# Side-chain changes in a minibinder against ComFB

The target, late competence development protein ComFB or a domain of it, has the sequence: MYVVKNLMEEVVQKYYEKIIDELDVCKCEKCKADVMALALNRLPPRYCVTEEGKMYVKLKELEIQFEIDIIAALAAAAYIVKNNMRHEERDCKNEM

The starting design, an 83-residue minibinder, has the sequence: SRRRRRRRLARRAKREARRRVRRARRRLGMSEEELEMAIEIAERIVDRFVEAGEEEALEFFLEMLDRNPEIIVREARRVIRER

Predicted complex (target, then binder):
């Protein structure tokens, strides 16, 4: 069965897992989703028609082509999430 | 002009990226080829941030290079292996 899929989602997820500890940002599920969404919106979508279970060759091609762009997108996204988390959670949190 | 300001920012940020990657050479055991590739990758990332006008994200990236450049070095090694 053939499916239409944005392969950039899979490649960005792979790089997120490789570099998240180096990005100094919260790793909870909400922050992860925010980083992923912001990073994907900075990258061109790569919709492909593929068979389920046979897309790993195309994923390698995208990794080679967009490696630097993906790292930059994740770093920028992590910066935004880290800055927003500080404004919303820490700046508004008071005693009493 | 804005274009001239961005070119100056890019040159300064690239010099800083090079220094930070070079400082990690002995600790990470980079060959000369690996060092030059890691610098090239870091400089291309600087260009991406400057072109996007994202100066604060650029500073965040430079802080990462100073703290923990291992992801850039891993990518440099992979690129060399695949050539």
């Amino acid at each position: 069965m053939y499916v239409v899929k944005n392969l950039m989602e899979e490649v960005v997820q792979k790089y997120y897992e490789k570099i998240i500890d180096e990005l100094d940002v919260c790793k909870c599920e909400k922050c992860k989703a925010d980083v992923m969404a912001l990073a994907l919106n900075r990258l061109p979508p790569r919709y492909c028609v593929t068979e389920e279970g046979k897309m790993y060759v195309k994923l390698k091609e995208l990794e080679i082509q967009f490696e630097i762009d993906i790292i930059a997108a994740l770093a920028a996204a992590a910066y935004i999430v880290k800055n927003n988390m500080r404004h919303e959670e820490r700046d508004c949190k008071n005693e009493m | 002009s804005r274009r001239r300001r961005r070119r100056r920012l890019a040159r300064r940020a690239k010099r800083e990226a090079r220094r930070r990657v070079r400082r990690a050479r002995r600790r990470l055991g980079m060959s000369e080829e690996e060092l030059e590739m890691a610098i090239e990758i870091a400089e291309r990332i600087v260009d991406r941030f400057v072109e996007a006008g994202e100066e604060e994200a650029l500073e965040f990236f430079l802080e990462m290079l100073d703290r923990n450049p291992e992801i850039i070095v891993r990518e440099a090694r992979r690129v060399i292996r695949e050539r």

The site is mostly helical. One stretch of the target contributes Tyr15, Lys18, Ile19, Glu22 and Leu23. Another runs from Ile64 to Lys82, mixing isoleucines and alanines with charged residues and Tyr79, and Arg42 also borders the site.

Every structure and binding effect described here is a computational prediction, not a measurement. Each variant is made from the best design so far, the incumbent, and compared with it. Changes always refer to the binder. The first incumbent is the starting design, which the prediction cannot place on the target with confidence.

## The faces of helices 2, 3 and 4

If Glu56Gly/Ile71Leu is made, the binder is predicted to bind the target better. A defined pose appears, in which Gly56 of helix 3 grazes the target's Tyr79, and Leu71 of helix 4 rests against the target's Ile19 and Glu22. Removing a charged side chain may let helix 3 approach, and leucine may fit its surroundings better, but the two effects cannot be separated here. Both changes are carried forward.

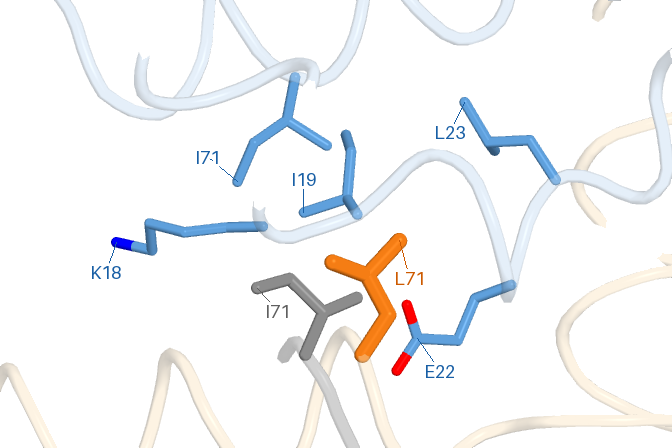
Ile71Leu near the target's Ile19, Glu22 and Leu23, with the old side chain in gray, the new one in orange and target residues in blue. The close-ups each come from a single predicted structure, whose polar contacts are dashed; the text follows the consensus of the predictions, so the two can differ.

Carrying Ile45Glu, the binder is expected to attach far less firmly. In the incumbent, Ile45 of helix 2 lies against the target's Ile71, whereas the variant has no reliable pose. A carboxylate pressed onto a hydrophobic surface gives up water without gaining a partner, which probably explains the loss. Ile45 stays.

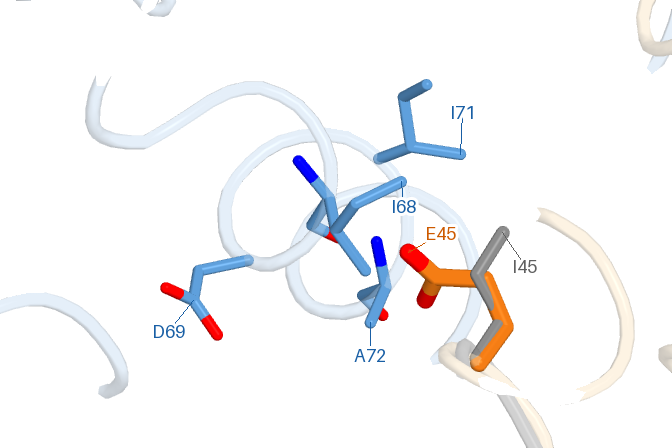
Ile45Glu, laid onto the earlier design's pose, with the target's Ile68, Asp69, Ile71 and Ala72.

For Gly56Glu/Phe60Val, predicted binding is much lower. The incumbent's Phe60, on helix 3, nestles among the target's Leu23, Ala78, Tyr79 and Lys82. The variant shrinks this side chain while restoring the glutamate beside the target's Tyr79, and it can no longer be placed with confidence. Either change could be responsible, and neither is kept.

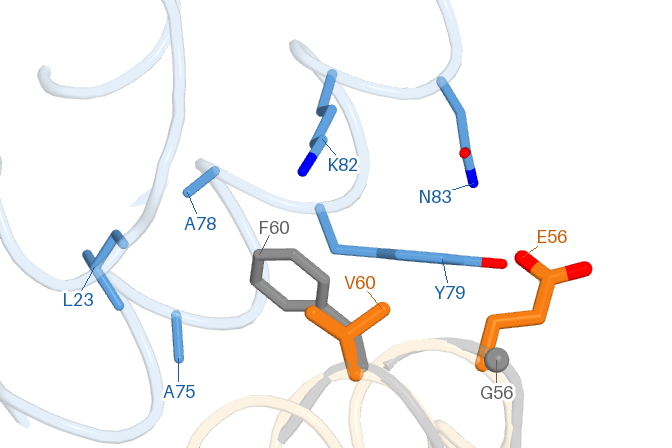
Gly56Glu/Phe60Val, laid onto the earlier design's pose, with the target's Leu23, Ala78, Tyr79 and Lys82.

When Phe60Ile alone is introduced into the incumbent, predicted binding is greatly weakened. The pose again becomes uncertain, this time with Gly56 in place. Isoleucine is hydrophobic, but like valine it is short and branches close to the backbone. The hollow between the target's Leu23 and Tyr79 seems to need the reach and flat face of a ring, and Phe60 is retained.

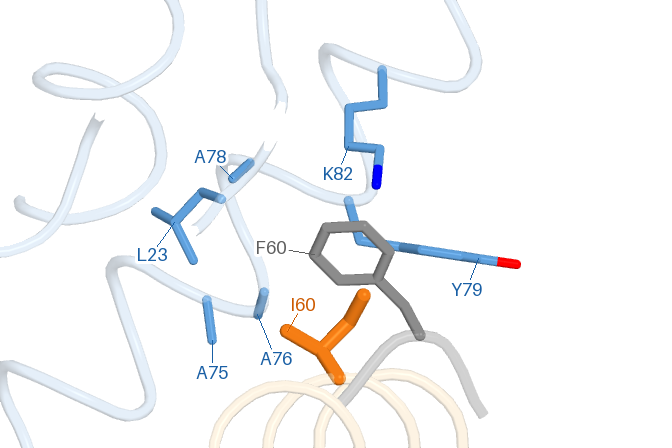
Phe60Ile with the target's Leu23, Ala75, Ala78, Tyr79 and Lys82.

## Charged side chains on helices 2 and 4

Should the binder carry Arg74Lys, its predicted affinity will hold about steady. Arg74, on helix 4, forms a salt bridge with the target's Glu22 and a hydrogen bond to the backbone of its Lys18, while lysine finds no lasting partner. Elsewhere, the binder's Ile45 gains the target's Ile68, and its Arg48 and Ala57 lose some packing. The arginine's polar bonds appear to be worth little, perhaps because water competes for them. The incumbent stands.

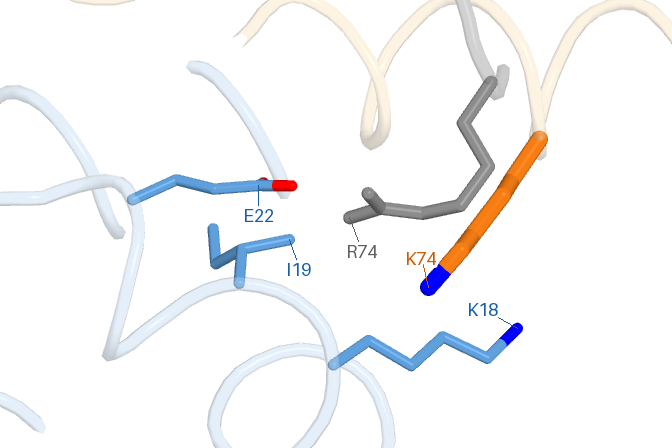
Arg74Lys with the target's Lys18, Ile19 and Glu22.

If Arg48Ser is made, the binder is predicted to bind worse. Arg48, on helix 2, pairs with the target's Asp69 and packs against its Ala72; with serine there is no dependable pose. Serine lacks both the charge and the length for these roles, so the loss may reflect either. Arg48 stays, and the contrast with Arg74 shows that salt bridges need to be judged individually.

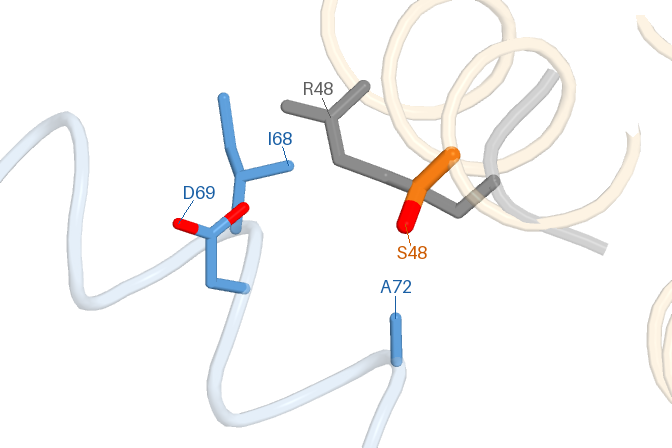
Arg48Ser with the target's Ile68, Asp69 and Ala72.

Carrying Glu75Met, the binder is expected to attach more firmly. Glu75, on helix 4, touches the target's Tyr15 and Ile71 and forms a salt bridge with its Lys18, but also sits near the like charge of its Glu67. Methionine instead lies across the target's Ile64, Glu67, Ile68 and Ile71.

Neighboring contacts shift too. The binder's Ile41 reaches the target's Ile64, its Ile45 moves from the target's Ile71 to Ile68, and its Leu71 trades the target's Glu22 for Ile71. Relieving repulsion and covering the isoleucines plausibly outweigh the lost salt bridge. Met75 joins the incumbent.

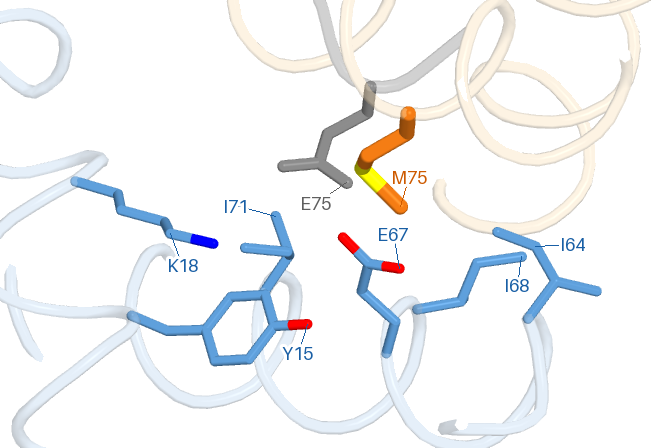
Glu75Met with the target's Tyr15, Lys18, Ile64, Glu67, Ile68 and Ile71.

For Met75Lys, predicted binding is far lower. Lysine donates a hydrogen bond to the backbone of the target's Ile64 and still touches its Ile68, but gives up the rest of methionine's packing. The binder's Ile41 and Val79 also lose hold of the target's Ile64. Since methionine outperforms both glutamate and lysine, the position appears to favor an uncharged, hydrophobic side chain, even with the target's Glu67 nearby. Met75 remains.

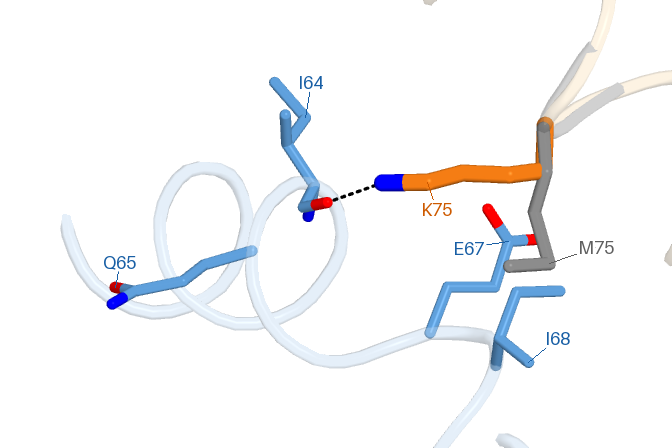
Met75Lys, with the old binder laid onto the new pose, beside the target's Ile64, Gln65, Glu67 and Ile68.

## Around the turn between helices 2 and 3

When Gly56Ser is introduced into the incumbent, predicted binding is weakened. Serine packs against the target's Tyr79, which glycine only brushes, so a closer contact is not necessarily a better one. Even a small polar side chain may crowd the ring or hold helix 3 away from it. That reading also fits the uncertain poses of the designs with Glu56. Glycine is kept.

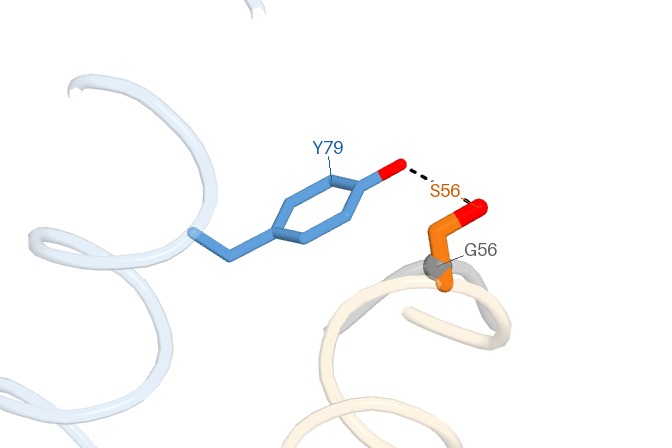
Gly56Ser beside the target's Tyr79.

Should the binder carry Phe49Ile, its predicted affinity will rise. Phe49, on helix 2, covers the target's Ala72 and Ala76, while isoleucine touches only Ala72. However, the binder's Ile45 adds the target's Ile71 and Ala72, and Glu54, in the adjoining loop, reaches the target's Ala76. The binder's Glu70 also moves away from the like charge of the target's Glu22.

Some packing is lost, between the binder's Leu71 and the target's Ile19 and between the binder's Met75 and the target's Ile68. On balance, a smaller side chain may let the helix settle closer to this flat, alanine-rich surface. Ile49 is carried forward.

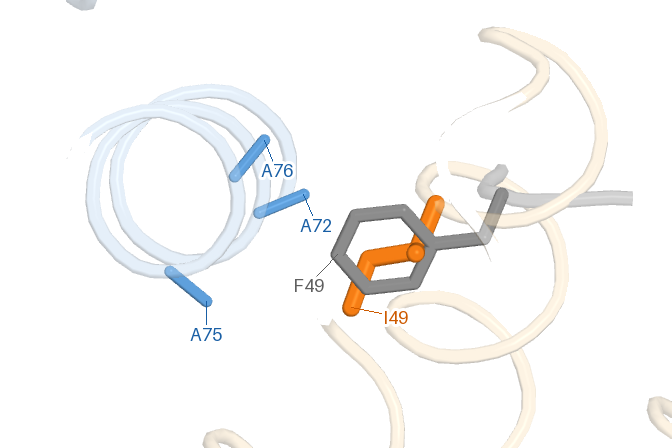
Phe49Ile with the target's Ala72, Ala75 and Ala76.

If Ala52Leu is made, the binder is predicted to bind better. Ala52, near the end of helix 2, has no persistent contact, whereas leucine reaches the target's Arg42 and Ala72. The binder's Glu54 also gains the target's Ile80, and its Met64 gains the target's Leu23. Leucine probably fills unused space at the edge of the interface, where the hydrocarbon stem of an arginine can serve as a packing surface. Leu52 enters the incumbent.

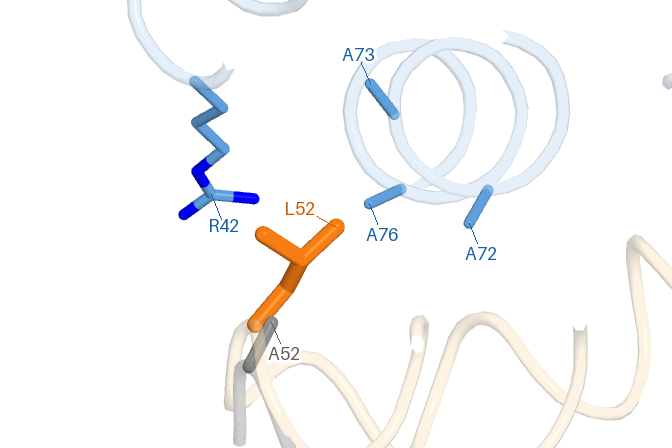
Ala52Leu with the target's Arg42, Ala72, Ala73 and Ala76.

## The edge near target Glu22 and the outlying positions

Carrying Asn68Ala, the binder is expected to attach with about equal firmness. Either residue, in the loop between helices 3 and 4, touches the target's Glu22, so the amide seems unnecessary. Packing of the binder's Glu54 on the target's Arg42 and of its Met64 on the target's Leu23 lapses with little apparent cost. The change is not adopted.

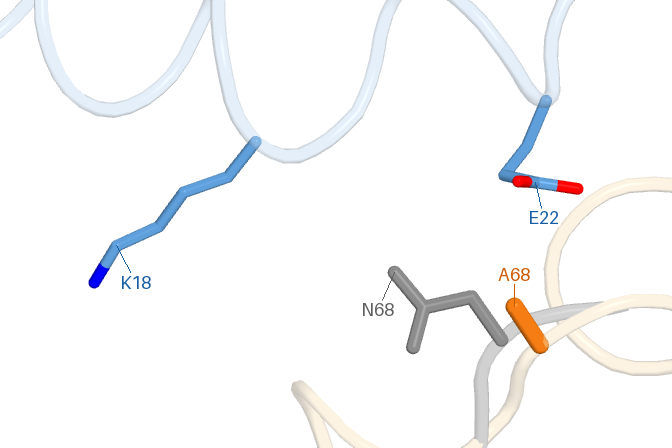
Asn68Ala with the target's Lys18 and Glu22.

For Met64Tyr, predicted binding is essentially steady. On helix 3, tyrosine covers the same target residues as methionine: Ile19, Glu22 and Leu23. The binder's Arg67 gains a hydrogen bond to the backbone of the target's Glu22, and its Leu71 reaches the target's Tyr15 and Lys18. Meanwhile its Glu54 and Phe61 lose packing on the target's Arg42 and Ile71, respectively. These shifts may cancel, and Met64 stays.

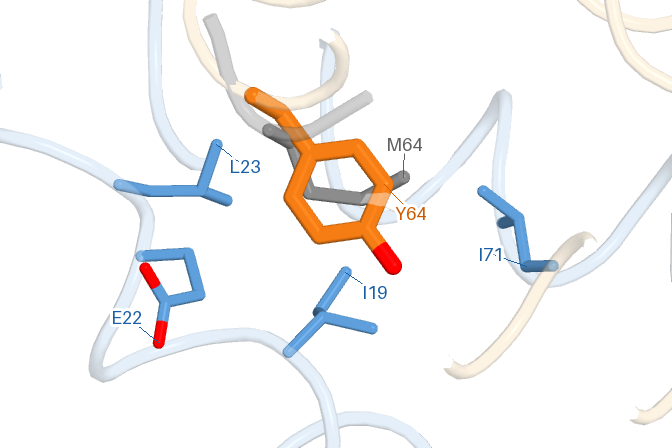
Met64Tyr with the target's Ile19, Glu22, Leu23 and Ile71.

When Leu58Val/Met64Tyr is introduced into the incumbent, predicted binding is left essentially unchanged. Position 58 of helix 3 has no regular contact with the target as either residue. Tyr64 here touches the target's Ile19 and Glu22 but not its Leu23, and the binder's Leu71 slips off the target's Ile71. Position 64 again seems to accept either large side chain. Neither change is kept.

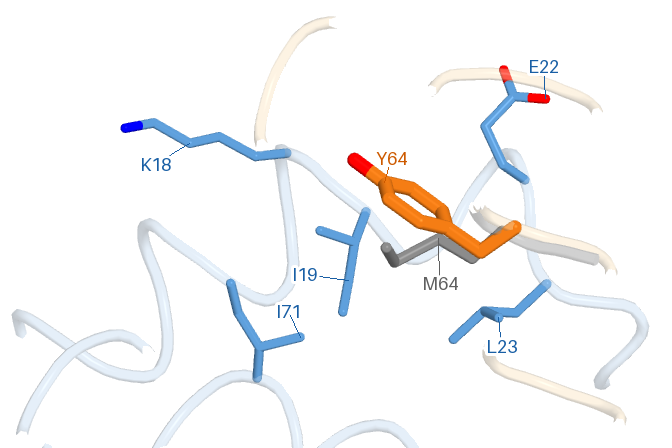
Met64Tyr with the target's Lys18, Ile19, Glu22, Leu23 and Ile71.

Should the binder carry Glu82Asn, its predicted affinity will stay about the same. Neither side chain engages the target from this far end of helix 4, so the charge removed probably faces solvent. The incumbent stands.

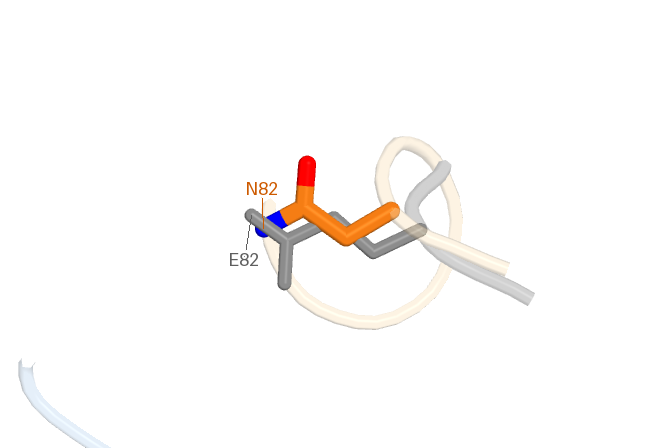
Glu82Asn, with no target residue close enough to be drawn.

If Glu16Leu/Asn68Ala is made, the binder is predicted to bind about equally well. Position 16, on helix 1, makes no sustained contact before or after, and Ala68 still touches the target's Glu22. The binder's Arg67 gains a salt bridge to that glutamate and its Leu71 meets the target's Tyr15, while the contacts lost with Asn68Ala alone are lost again. A new ion pair at this edge brings no evident net gain, and both changes are set aside.

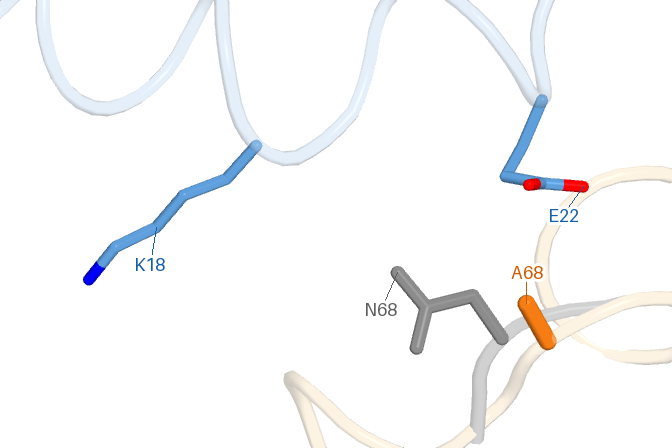
Asn68Ala with the target's Lys18 and Glu22.

## Around the target's isoleucines

Carrying Arg44Ile/Leu71Phe, the binder is expected to attach far less firmly. Arg44, on helix 2, forms a hydrogen bond with the target's Gln65 and packs on its Ile68; isoleucine preserves only the packing. Phe71, like leucine, touches the target's Ile71, but the binder's Ile41 loses the target's Ile64. The missing hydrogen bond or crowding by the ring could be responsible, and this variant cannot distinguish them. The incumbent is retained.

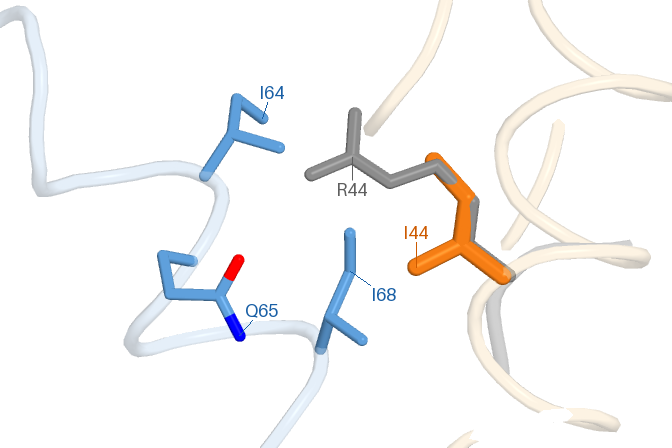
Arg44Ile with the target's Ile64, Gln65 and Ile68.

For Leu71Val/Ile72Leu, predicted binding is about level. On helix 4, Val71 keeps contact with the target's Ile71 and adds its Tyr15 and Ile19. Leu72 loses the faint contact that Ile72 has with the target's Ile71, and the binder's Glu54 and Phe61 lose packing on the target's Arg42 and Ile71, respectively. These aliphatic exchanges appear to be tolerated together, but are not carried forward.

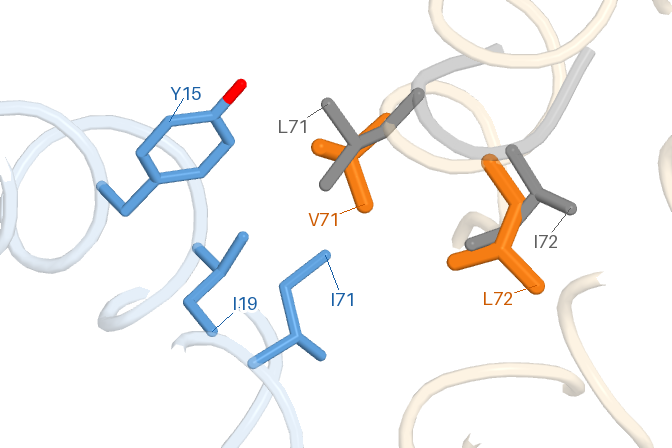
Leu71Val/Ile72Leu with the target's Tyr15, Ile19 and Ile71.

## The resulting interface

The best design carries Phe49Ile/Ala52Leu/Glu56Gly/Ile71Leu/Glu75Met. It has a confidently modelled interface and is predicted to bind far better than the starting design.

Its sequence is: SRRRRRRRLARRAKREARRRVRRARRRLGMSEEELEMAIEIAERIVDRIVELGEEGALEFFLEMLDRNPELIVRMARRVIRER

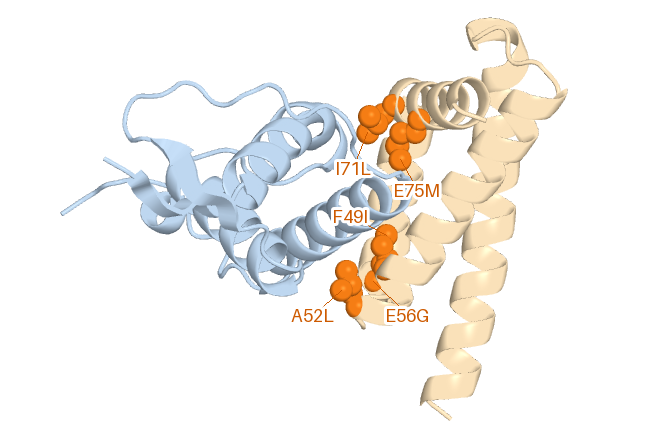
The whole final complex, with the target in pale blue, the binder in pale orange and side chains that differ from the start as orange spheres.

The predictions favor a binder that covers the target's Ile64, Ile68, Ile71 and Ala72 with well-fitted hydrophobic side chains. On the binder, that means isoleucine at 45 and methionine at 75, supported by Ile41, Leu71 and Val79. Over the target's alanines, isoleucine at 49 is preferred to a ring, and leucine at 52 extends the packing to the target's Arg42. Beside the target's Tyr79, the preference is for phenylalanine at 60 and glycine at 56.

Among the binder's polar residues, Arg48 opposite the target's Asp69 has the clearest support. Arg44 is prudent to keep, although its role is not isolated. The model also pairs the binder's Glu54 with the target's Arg42 and its Arg78 with the target's Glu67, but neither position is varied. Binder positions 64, 68 and 74, near the target's Glu22, tolerate the substitutions tried, as do positions away from the interface.

The predictions disfavor glutamate at 45, a charge of either sign at 75, short branched side chains at 60, serine at 48 or 56, and the combination of Ile44 with Phe71. Overall, they reward side chains whose size and polarity match the local surface more consistently than they reward extra contacts.